# Substitutions in a minibinder for acetyl-CoA carboxylase

The target is acetyl-CoA carboxylase from Secundilactobacillus, possibly a single domain of it.

Target sequence: MLAETKALKTQYDHYFLREYRFRYWLLVVDNHFFDRYYFFLEKQKQGTQLLHSHELLALEHDPEKYQRVLAELKQFSKLRIQYRNTHQLVHPTKDIKNDRVHGHG

Starting binder sequence: FYERIVKVMREMKKLYKELKALPEKDPKIVRRLEELIAELKELAKGLSGGEQQDVKDFLKVVEVYLAQ

Modelled complex:
């Protein structure tokens, strides 16, 4: 188990406390604003819109390590994993008007 | 409009990094981040649904850290 996965599991075990009428899932965000993959534990009381989130790991952008961490995470957690990517704001002229758009006008 | 969003996000990113480097959360930095969070949420109302989600994911990093 990678050191990063051990750190993730430590946080997971700390925050994943099965409480009555709470739903739990994992959220993995490929965050290009901070150049990291973020792993969150999401917790929502049933019948409410109250969402509680805990950061489990902030992993640097390394695709091979990311796949290893994901595979190892799935060995100790059966929670559903939601995936998101922050790519809309970096898309063309409406997101960021400077260097990231590569516009020459 | 996008210029202001970018400026706010850049400042928040800088302040977030400064706050994380401290042994304890400086209340002055926390207060400034909370002001910028509120401003960014208002600015984001003019964005498309996908762009709004990107802003929410940016904010999530900062907001989760502040709550912990």
């Amino acid at each position: 188990m990678l050191a990063e996965t051990k750190a993730l599991k430590t946080q997971y075990d700390h925050y994943f406390l099965r409480e009555y009428r709470f739903r739990y899932w994992l959220l993995v965000v490929d965050n290009h604003f901070f150049d990291r993959y973020y792993f969150f534990l999401e917790k929502q009381k049933q019948g409410t819109q109250l969402l509680h989130s805990h950061e489990l790991l902030a992993l640097e952008h390394d695709p091979e390590k990311y796949q290893r961490v994901l595979a190892e995470l799935k060995q100790f957690s059966k929670l559903r994993i939601q995936y998101r990517n922050t790519h809309q704001l970096v898309h063309p002229t409406k997101d960021i008007k400077n260097d990231r758009v590569h516009g020459h006008g | 409009f996008y210029e202001r969003i970018v400026k706010v996000m850049r400042e928040m990113k800088k302040l977030y990094k400064e706050l994380k480097a401290l042994p304890e959360k400086d209340p002055k930095i926390v207060r400034r981040l909370e002001e910028l969070i509120a401003e960014l949420k208002e600015l984001a109302k003019g964005l498309s649904g996908g762009e709004q989600q990107d802003v929410k994911d940016f904010l999530k990093v900062v907001e989760v850290y502040l709550a912990q």

All structures and effects described here are predictions from a structural model and have not been verified by experiment.

## Step 1: L47M + G50A

Relative to the starting sequence, is the L47M + G50A variant predicted to bind more tightly or more loosely?

Neither; modelled affinity is about the same. In a binder loop, M47 rests against target L89, which leucine only grazed. On helix 3, A50 adds a methyl group against target Q88. These extra contacts bring no evident benefit, so the starting design remains the parent sequence.

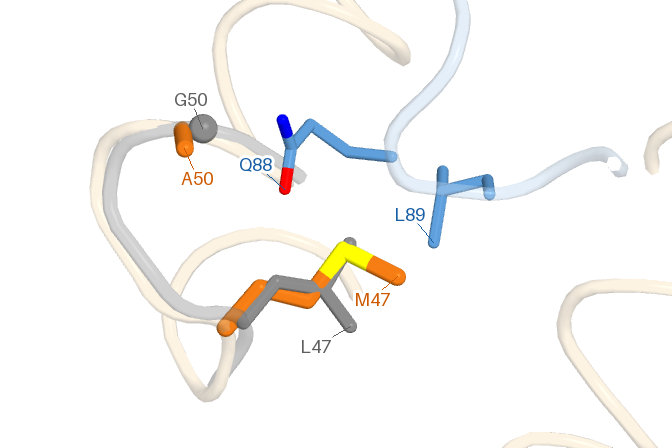
L47M + G50A beside target Q88 and L89, with old side chains gray, new ones orange and target residues blue. Here and below, any dashes link polar atoms that lie close in one sampled model; some don't hold up in repeat predictions, and the text doesn't count them.

## Step 2: V61F

Does V61F render the binder less effective in the model?

Yes, far less effective. On helix 3, both valine and phenylalanine contact target F34 and Y38. With the larger ring, however, binder D54 loses target F33 and its hydrogen bond to the H87 backbone, and binder E51 leaves target Q88. The ring probably overfills this spot and displaces the helix. V61 stays.

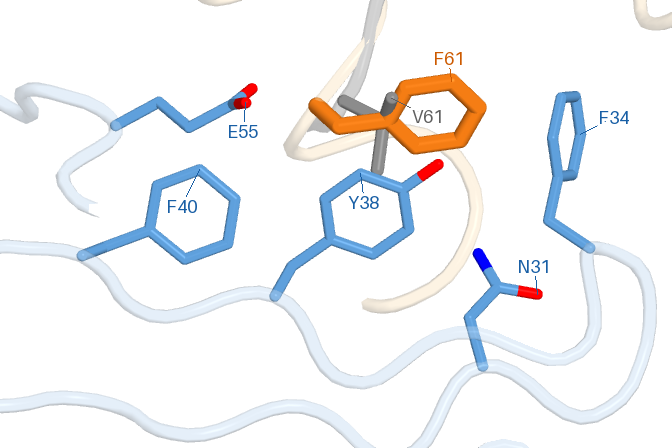
V61F among target F34, Y38 and F40.

## Step 3: M9I + G50T + D54S + V61F

Is M9I + G50T + D54S + V61F expected to be a better binder than the parent sequence?

No, a far poorer one, and the model cannot place it reliably on the target. In the parent sequence, M9 on helix 1 meets target F33 and L89, while D54 on helix 3 hydrogen-bonds to the target backbone at H87, Q88 and L89. Serine may be too short to replace it, but V61F was already damaging alone. The set is dropped.

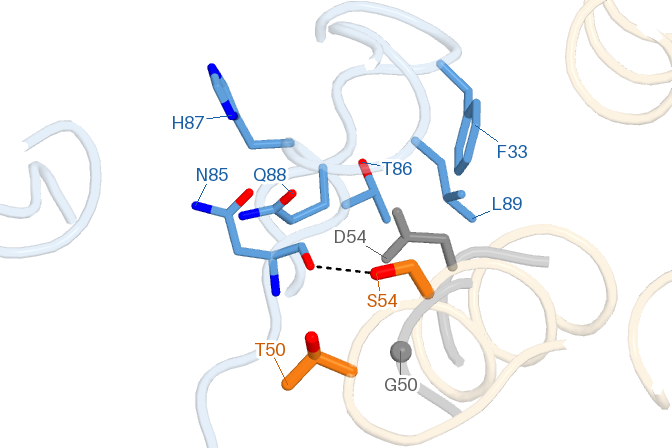
D54S and G50T near target F33, T86, H87, Q88 and L89.

## Step 4: L59I

Is predicted binding preserved, improved or reduced following L59I?

Preserved. Neither isomer at this helix 3 position keeps contact with the target, which probably explains the tolerance. Binder D57 loses some packing with target R84 and T86, at no apparent cost. L59 stays.

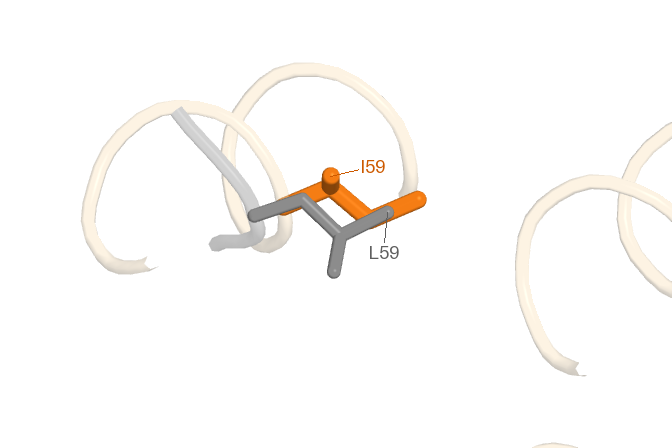
L59I, with no target residue close enough to be drawn.

## Step 5: Y2R + K60H

Is Y2R + K60H likely to strengthen binding?

Yes, the model predicts so. On helix 1, R2 brushes target L89, where tyrosine had no lasting contact. On helix 3, H60 still lies against target F40, but trades lysine's salt bridge with E42 for a hydrogen bond and gives up L27 and S53. These contacts do not readily explain the gain. Both substitutions enter the parent sequence.

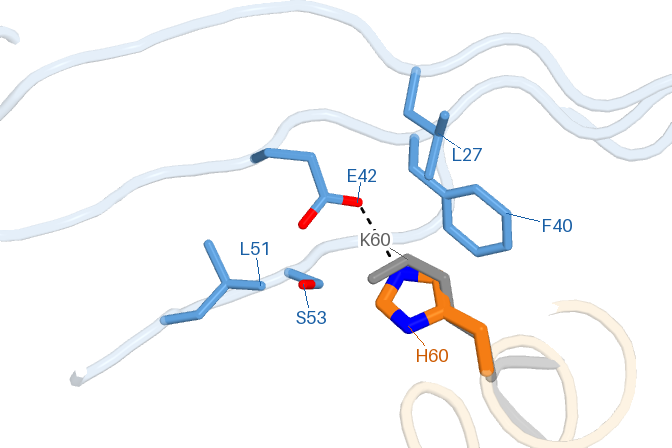
K60H beside target L27, F40, E42 and S53.

## Step 6: E51K

What effect does E51K have on computed affinity?

Affinity increases. Like glutamate, lysine at this helix 3 position contacts target Q88 and L89, but it also forms a salt bridge with D99 and a hydrogen bond to the D95 backbone. Binder R2 now bonds to the target's D99 backbone, and binder I5 and V6 meet target I96. A positive charge plausibly suits this acidic stretch in this pose. K51 is carried forward.

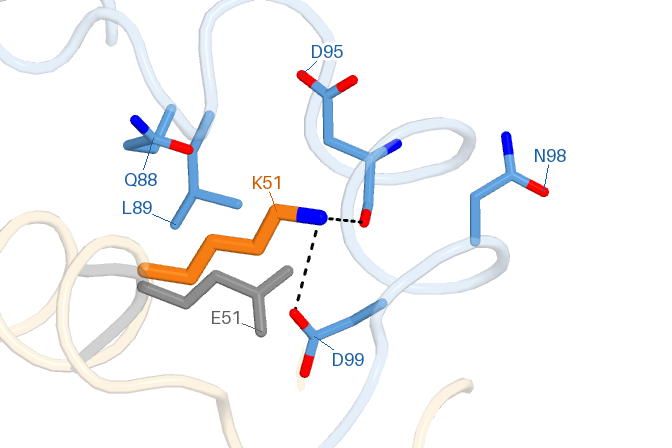
E51K with target Q88, L89, D95 and D99, the old binder overlaid on the new pose.

## Step 7: R2Y + K51E + F58A + H60K

Compared with the parent sequence, is R2Y + K51E + F58A + H60K a tighter or a looser binder in the model?

Much looser. The reversions at 2, 51 and 60 undo both earlier gains, and the bonds to target D95 and D99 disappear. On helix 3, F58 lay against target F33 and F34, whereas alanine reaches only F33. Losing that ring may add to the damage, though its share is unknown. Nothing is kept.

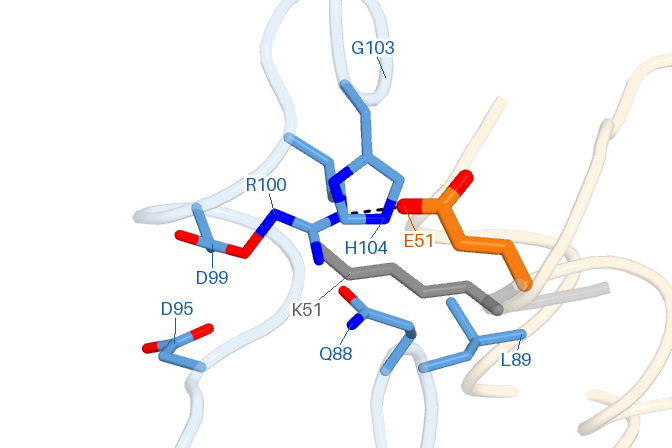
K51E near target Q88, L89, D95 and D99.

## Step 8: R10Y + L47E + S48N + F58L

Is R10Y + L47E + S48N + F58L predicted to make the binder less effective?

No, it is about equally effective. On helix 1, Y10 gains target F33 and P92, while binder loop positions 47 and 48 lose target D99. L58 keeps target F33 and F34 and adds L89, suggesting that a sizeable aliphatic group can stand in for the ring. Gains and losses may cancel. The parent sequence is unchanged.

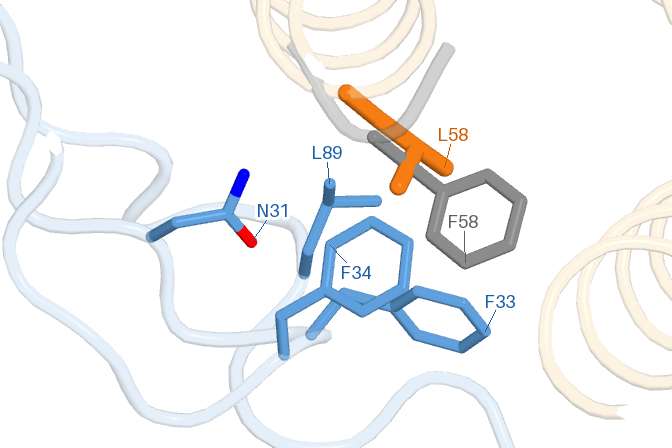
F58L beside target F33, F34 and L89.

## Step 9: D54N + D57S

Does the model rate D54N + D57S a better binder than the parent sequence?

No, a far poorer one. In the parent sequence, both helix 3 aspartates form salt bridges with target R84, and D54 also accepts hydrogen bonds from the target backbone at Q88 and L89. The neutral replacements lose these bonds and only skim the surface. Asparagine is close to aspartate in size, so charge and hydrogen-bonding pattern probably matter, though the two substitutions cannot be separated. Both aspartates stay.

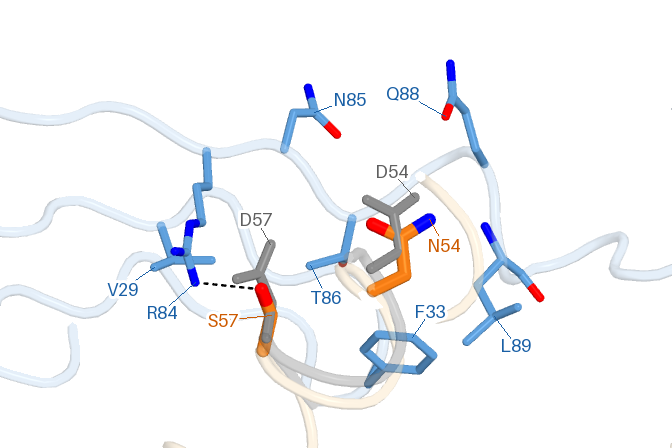
D54N + D57S near target R84, T86, Q88 and L89.

## Step 10: F1S + V6L + M9I + K13V

After F1S + V6L + M9I + K13V, is modelled binding preserved, improved or reduced?

Improved. Binder position 1 has no lasting target contact either way. Along helix 1, position 6 moves from target I96 to L89, I9 keeps F33, and V13 keeps F34 while losing lysine's hydrogen bond to the F33 backbone. Binder R2 switches its backbone partner from target D99 to L89. Aliphatic side chains may fit this hydrophobic patch well, but no single substitution can be credited. All four join the parent sequence.

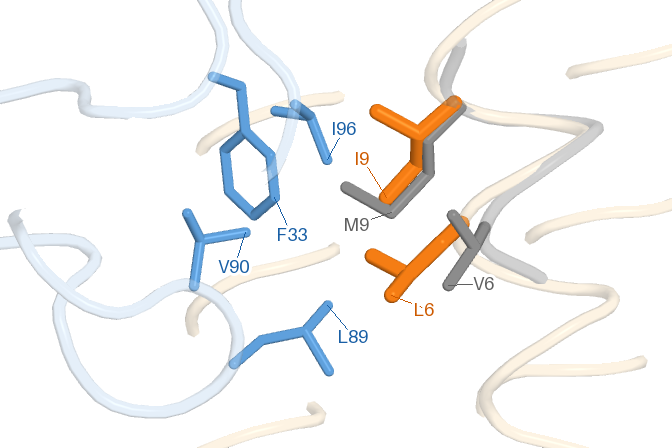
V6L and M9I near target F33, L89 and I96, the old binder overlaid on the new pose.

## Step 11: I9F + V13F + Q53Y + D57W

Is I9F + V13F + Q53Y + D57W likely to strengthen binding?

No, it probably weakens it greatly. Binder F9 leaves target F33 for L89 and P92, and F13 adds T93. On helix 3, Y53 loses target R84, while W57 spreads over L27, V29 and R84 but cannot form a salt bridge. Binder R2 and D54 also lose their bonds to the target's L89 backbone. The added bulk seems to disrupt polar anchoring, and the set is dropped.

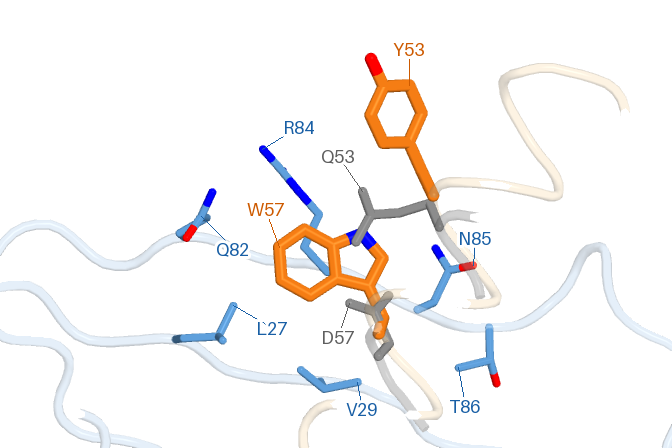
D57W and Q53Y near target L27, V29 and R84.

## Step 12: K20M + D57T + F58V + H60K

How does K20M + D57T + F58V + H60K affect predicted affinity?

Affinity decreases. On helix 1, M20 gives up the salt bridge with target E55. On helix 3, T57 gives up the one with R84, and the smaller V58 no longer reaches F34. Binder K60 restores a salt bridge with target E42, which apparently does not compensate. The parent sequence stands.

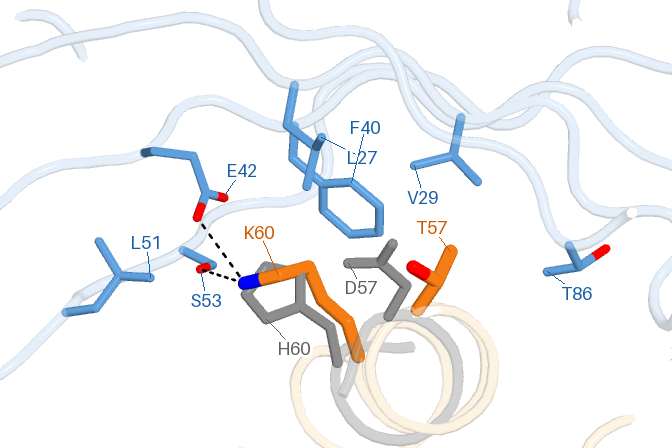
H60K and D57T near target L27, V29, F40, E42 and T86.

## Step 13: G50A + H60K

Is G50A + H60K computed to bind more tightly or more loosely than the parent sequence?

Neither. Binder A50 again settles against target Q88, and K60 regains L27, S53 and the E42 salt bridge. Histidine and lysine both cover target F40 and offer E42 a polar partner, which may make them interchangeable. This hints that Y2R mattered more in step 5, although the background differs. G50 and H60 stay.

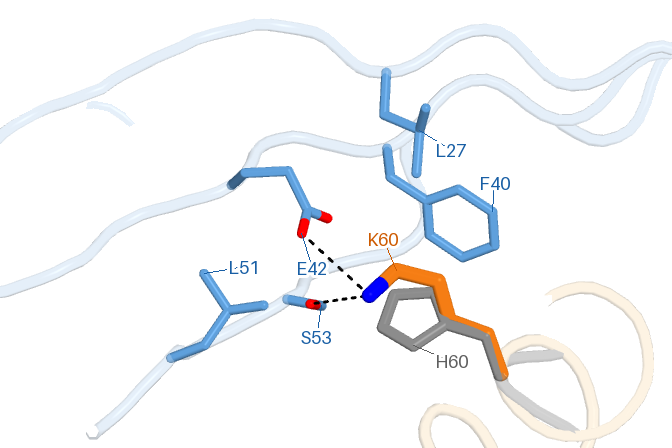
H60K beside target L27, F40, E42 and S53, the old binder overlaid on the new pose.

## Step 14: L6Q + Q53N + D54L + V62F

Does L6Q + Q53N + D54L + V62F leave the binder less effective in the model?

Yes, by a wide margin. Binder L54 still touches target T86, Q88 and L89, but its hydrocarbon side chain cannot accept the backbone hydrogen bonds, a likely cause. Binder Q6 also leaves target L89 for P92, and the shorter N53 hardly reaches R84. Closer contact between binder F62 and target F34 does not rescue the variant, which is discarded.

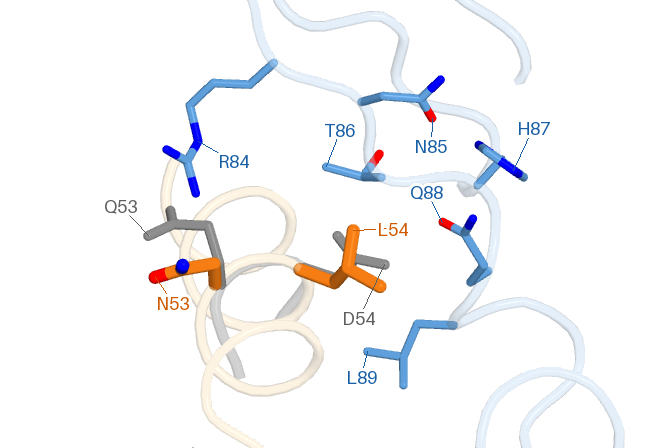
D54L and Q53N near target R84, T86, Q88 and L89, the old binder overlaid on the new pose.

## Step 15: D57Q + F58W

Would D57Q + F58W be expected to outperform the parent sequence?

No, it is predicted to bind far more poorly. Binder Q57 stays against target R84 but has no charge for a salt bridge. Despite its size, W58 keeps only target F33 and loses F34. Binder Q53 and D54 also lose R84 and F33, respectively. Lost charge, a poorly fitting ring or both could be responsible. Neither substitution is kept.

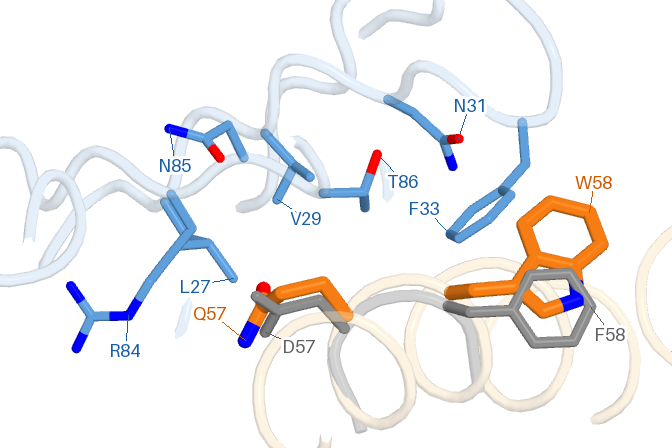
D57Q + F58W near target N31, F33, R84 and T86.

## Step 16: Q53E + F58Y

Is computed binding preserved, improved or reduced by Q53E + F58Y?

Greatly reduced. Binder E53 might seem a natural partner for target R84, yet it only grazes it. Y58 hydrogen-bonds to target T86 and adds N31 and L89, but leaves F34, while binder D54 loses F33. The hydroxyl may draw the ring away from its hydrophobic seat, though Q53E could contribute too. The parent sequence is retained.

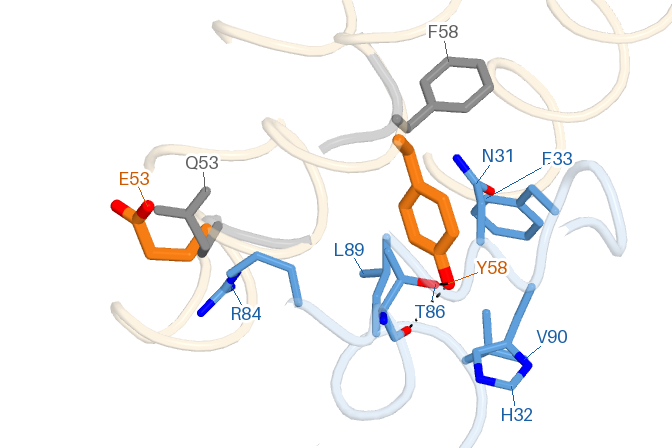
Q53E + F58Y near target N31, F33, R84, T86 and L89.

## Step 17: K51E

Is K51E likely to strengthen binding?

No, it is probably neutral. In the present parent sequence, binder K51 contacts target Q88 and L89 without the D99 salt bridge, and glutamate makes the same contacts. The advantage of lysine in step 6 therefore seems to depend on a pose that brings D99 within reach. K51 stays.

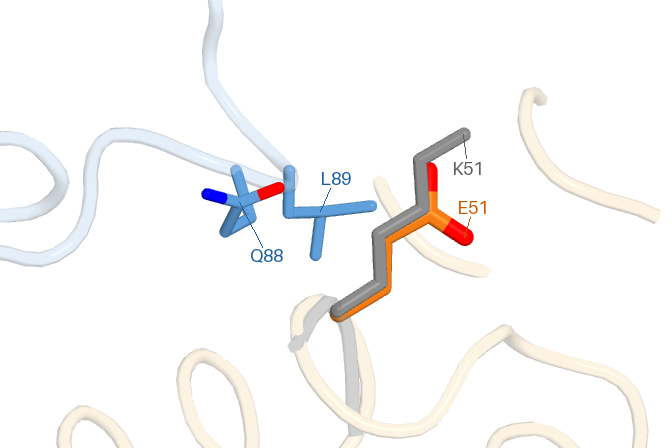
K51E beside target Q88 and L89.

## Step 18: L6M + K17M + F58R + V62A

What does L6M + K17M + F58R + V62A do to modelled affinity?

Affinity decreases. On helix 1, M6 loses target L89 and M17 only brushes F34. On helix 3, R58 lies along target N31, H32 and F33, with a backbone hydrogen bond to N31, but leaves F34, as does the shortened A62. Binder R2 also loses its bond to target L89. Poorer coverage of the hydrophobic patch is a plausible cause, and the set is dropped.

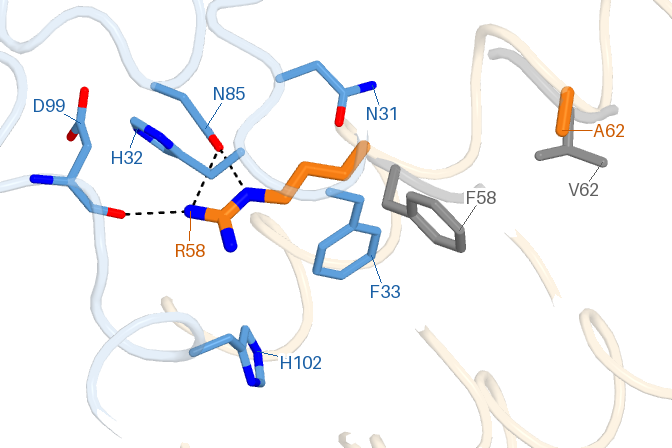
F58R and V62A near target N31, H32 and F33, the old binder overlaid on the new pose.

## The resulting design

The best design comes from step 10 and carries F1S + Y2R + V6L + M9I + K13V + E51K + K60H. It is predicted to bind far better than the starting design, and its interface is modelled with confidence.

Final binder sequence: SRERILKVIREMVKLYKELKALPEKDPKIVRRLEELIAELKELAKGLSGGKQQDVKDFLHVVEVYLAQ

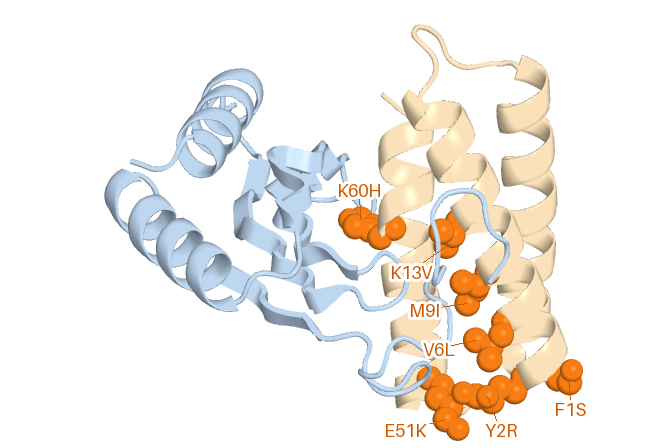
The final complex, with the target pale blue, the binder pale orange and side chains that differ from the start as orange spheres.

## What the predictions favor

The predictions favor aspartates at binder positions 54 and 57 on helix 3. D54 bonds to the target's loop backbone at Q88 and L89, and D57 pairs with R84 on a strand, which binder Q53 also contacts. Every variant replacing either aspartate fares worse, although each carries other substitutions too.

Target loop residues F33, F34 and L89 favor well-fitted hydrophobic partners: binder L6, I9, V13 and Y16 on helix 1, and F58 and V61 on helix 3. Position 58 appears to need a nonpolar side chain that spans both F33 and F34, as phenylalanine and leucine do. Position 61 favors compact valine over phenylalanine.

Around this core, binder R2 bonds to the target's L89 backbone, K20 pairs with target E55, and V64 covers target F40, S53 and H54. Position 60 accepts histidine or lysine facing target F40 and E42. Position 51 tolerates either charge in the final pose, and conservative changes at 50 and 59 seem to matter little.

The predictions argue against neutralizing the two aspartates, crowding the interface with large aromatic rings, or accepting new contacts at the expense of target F34 and the bonds to R84, Q88 and L89.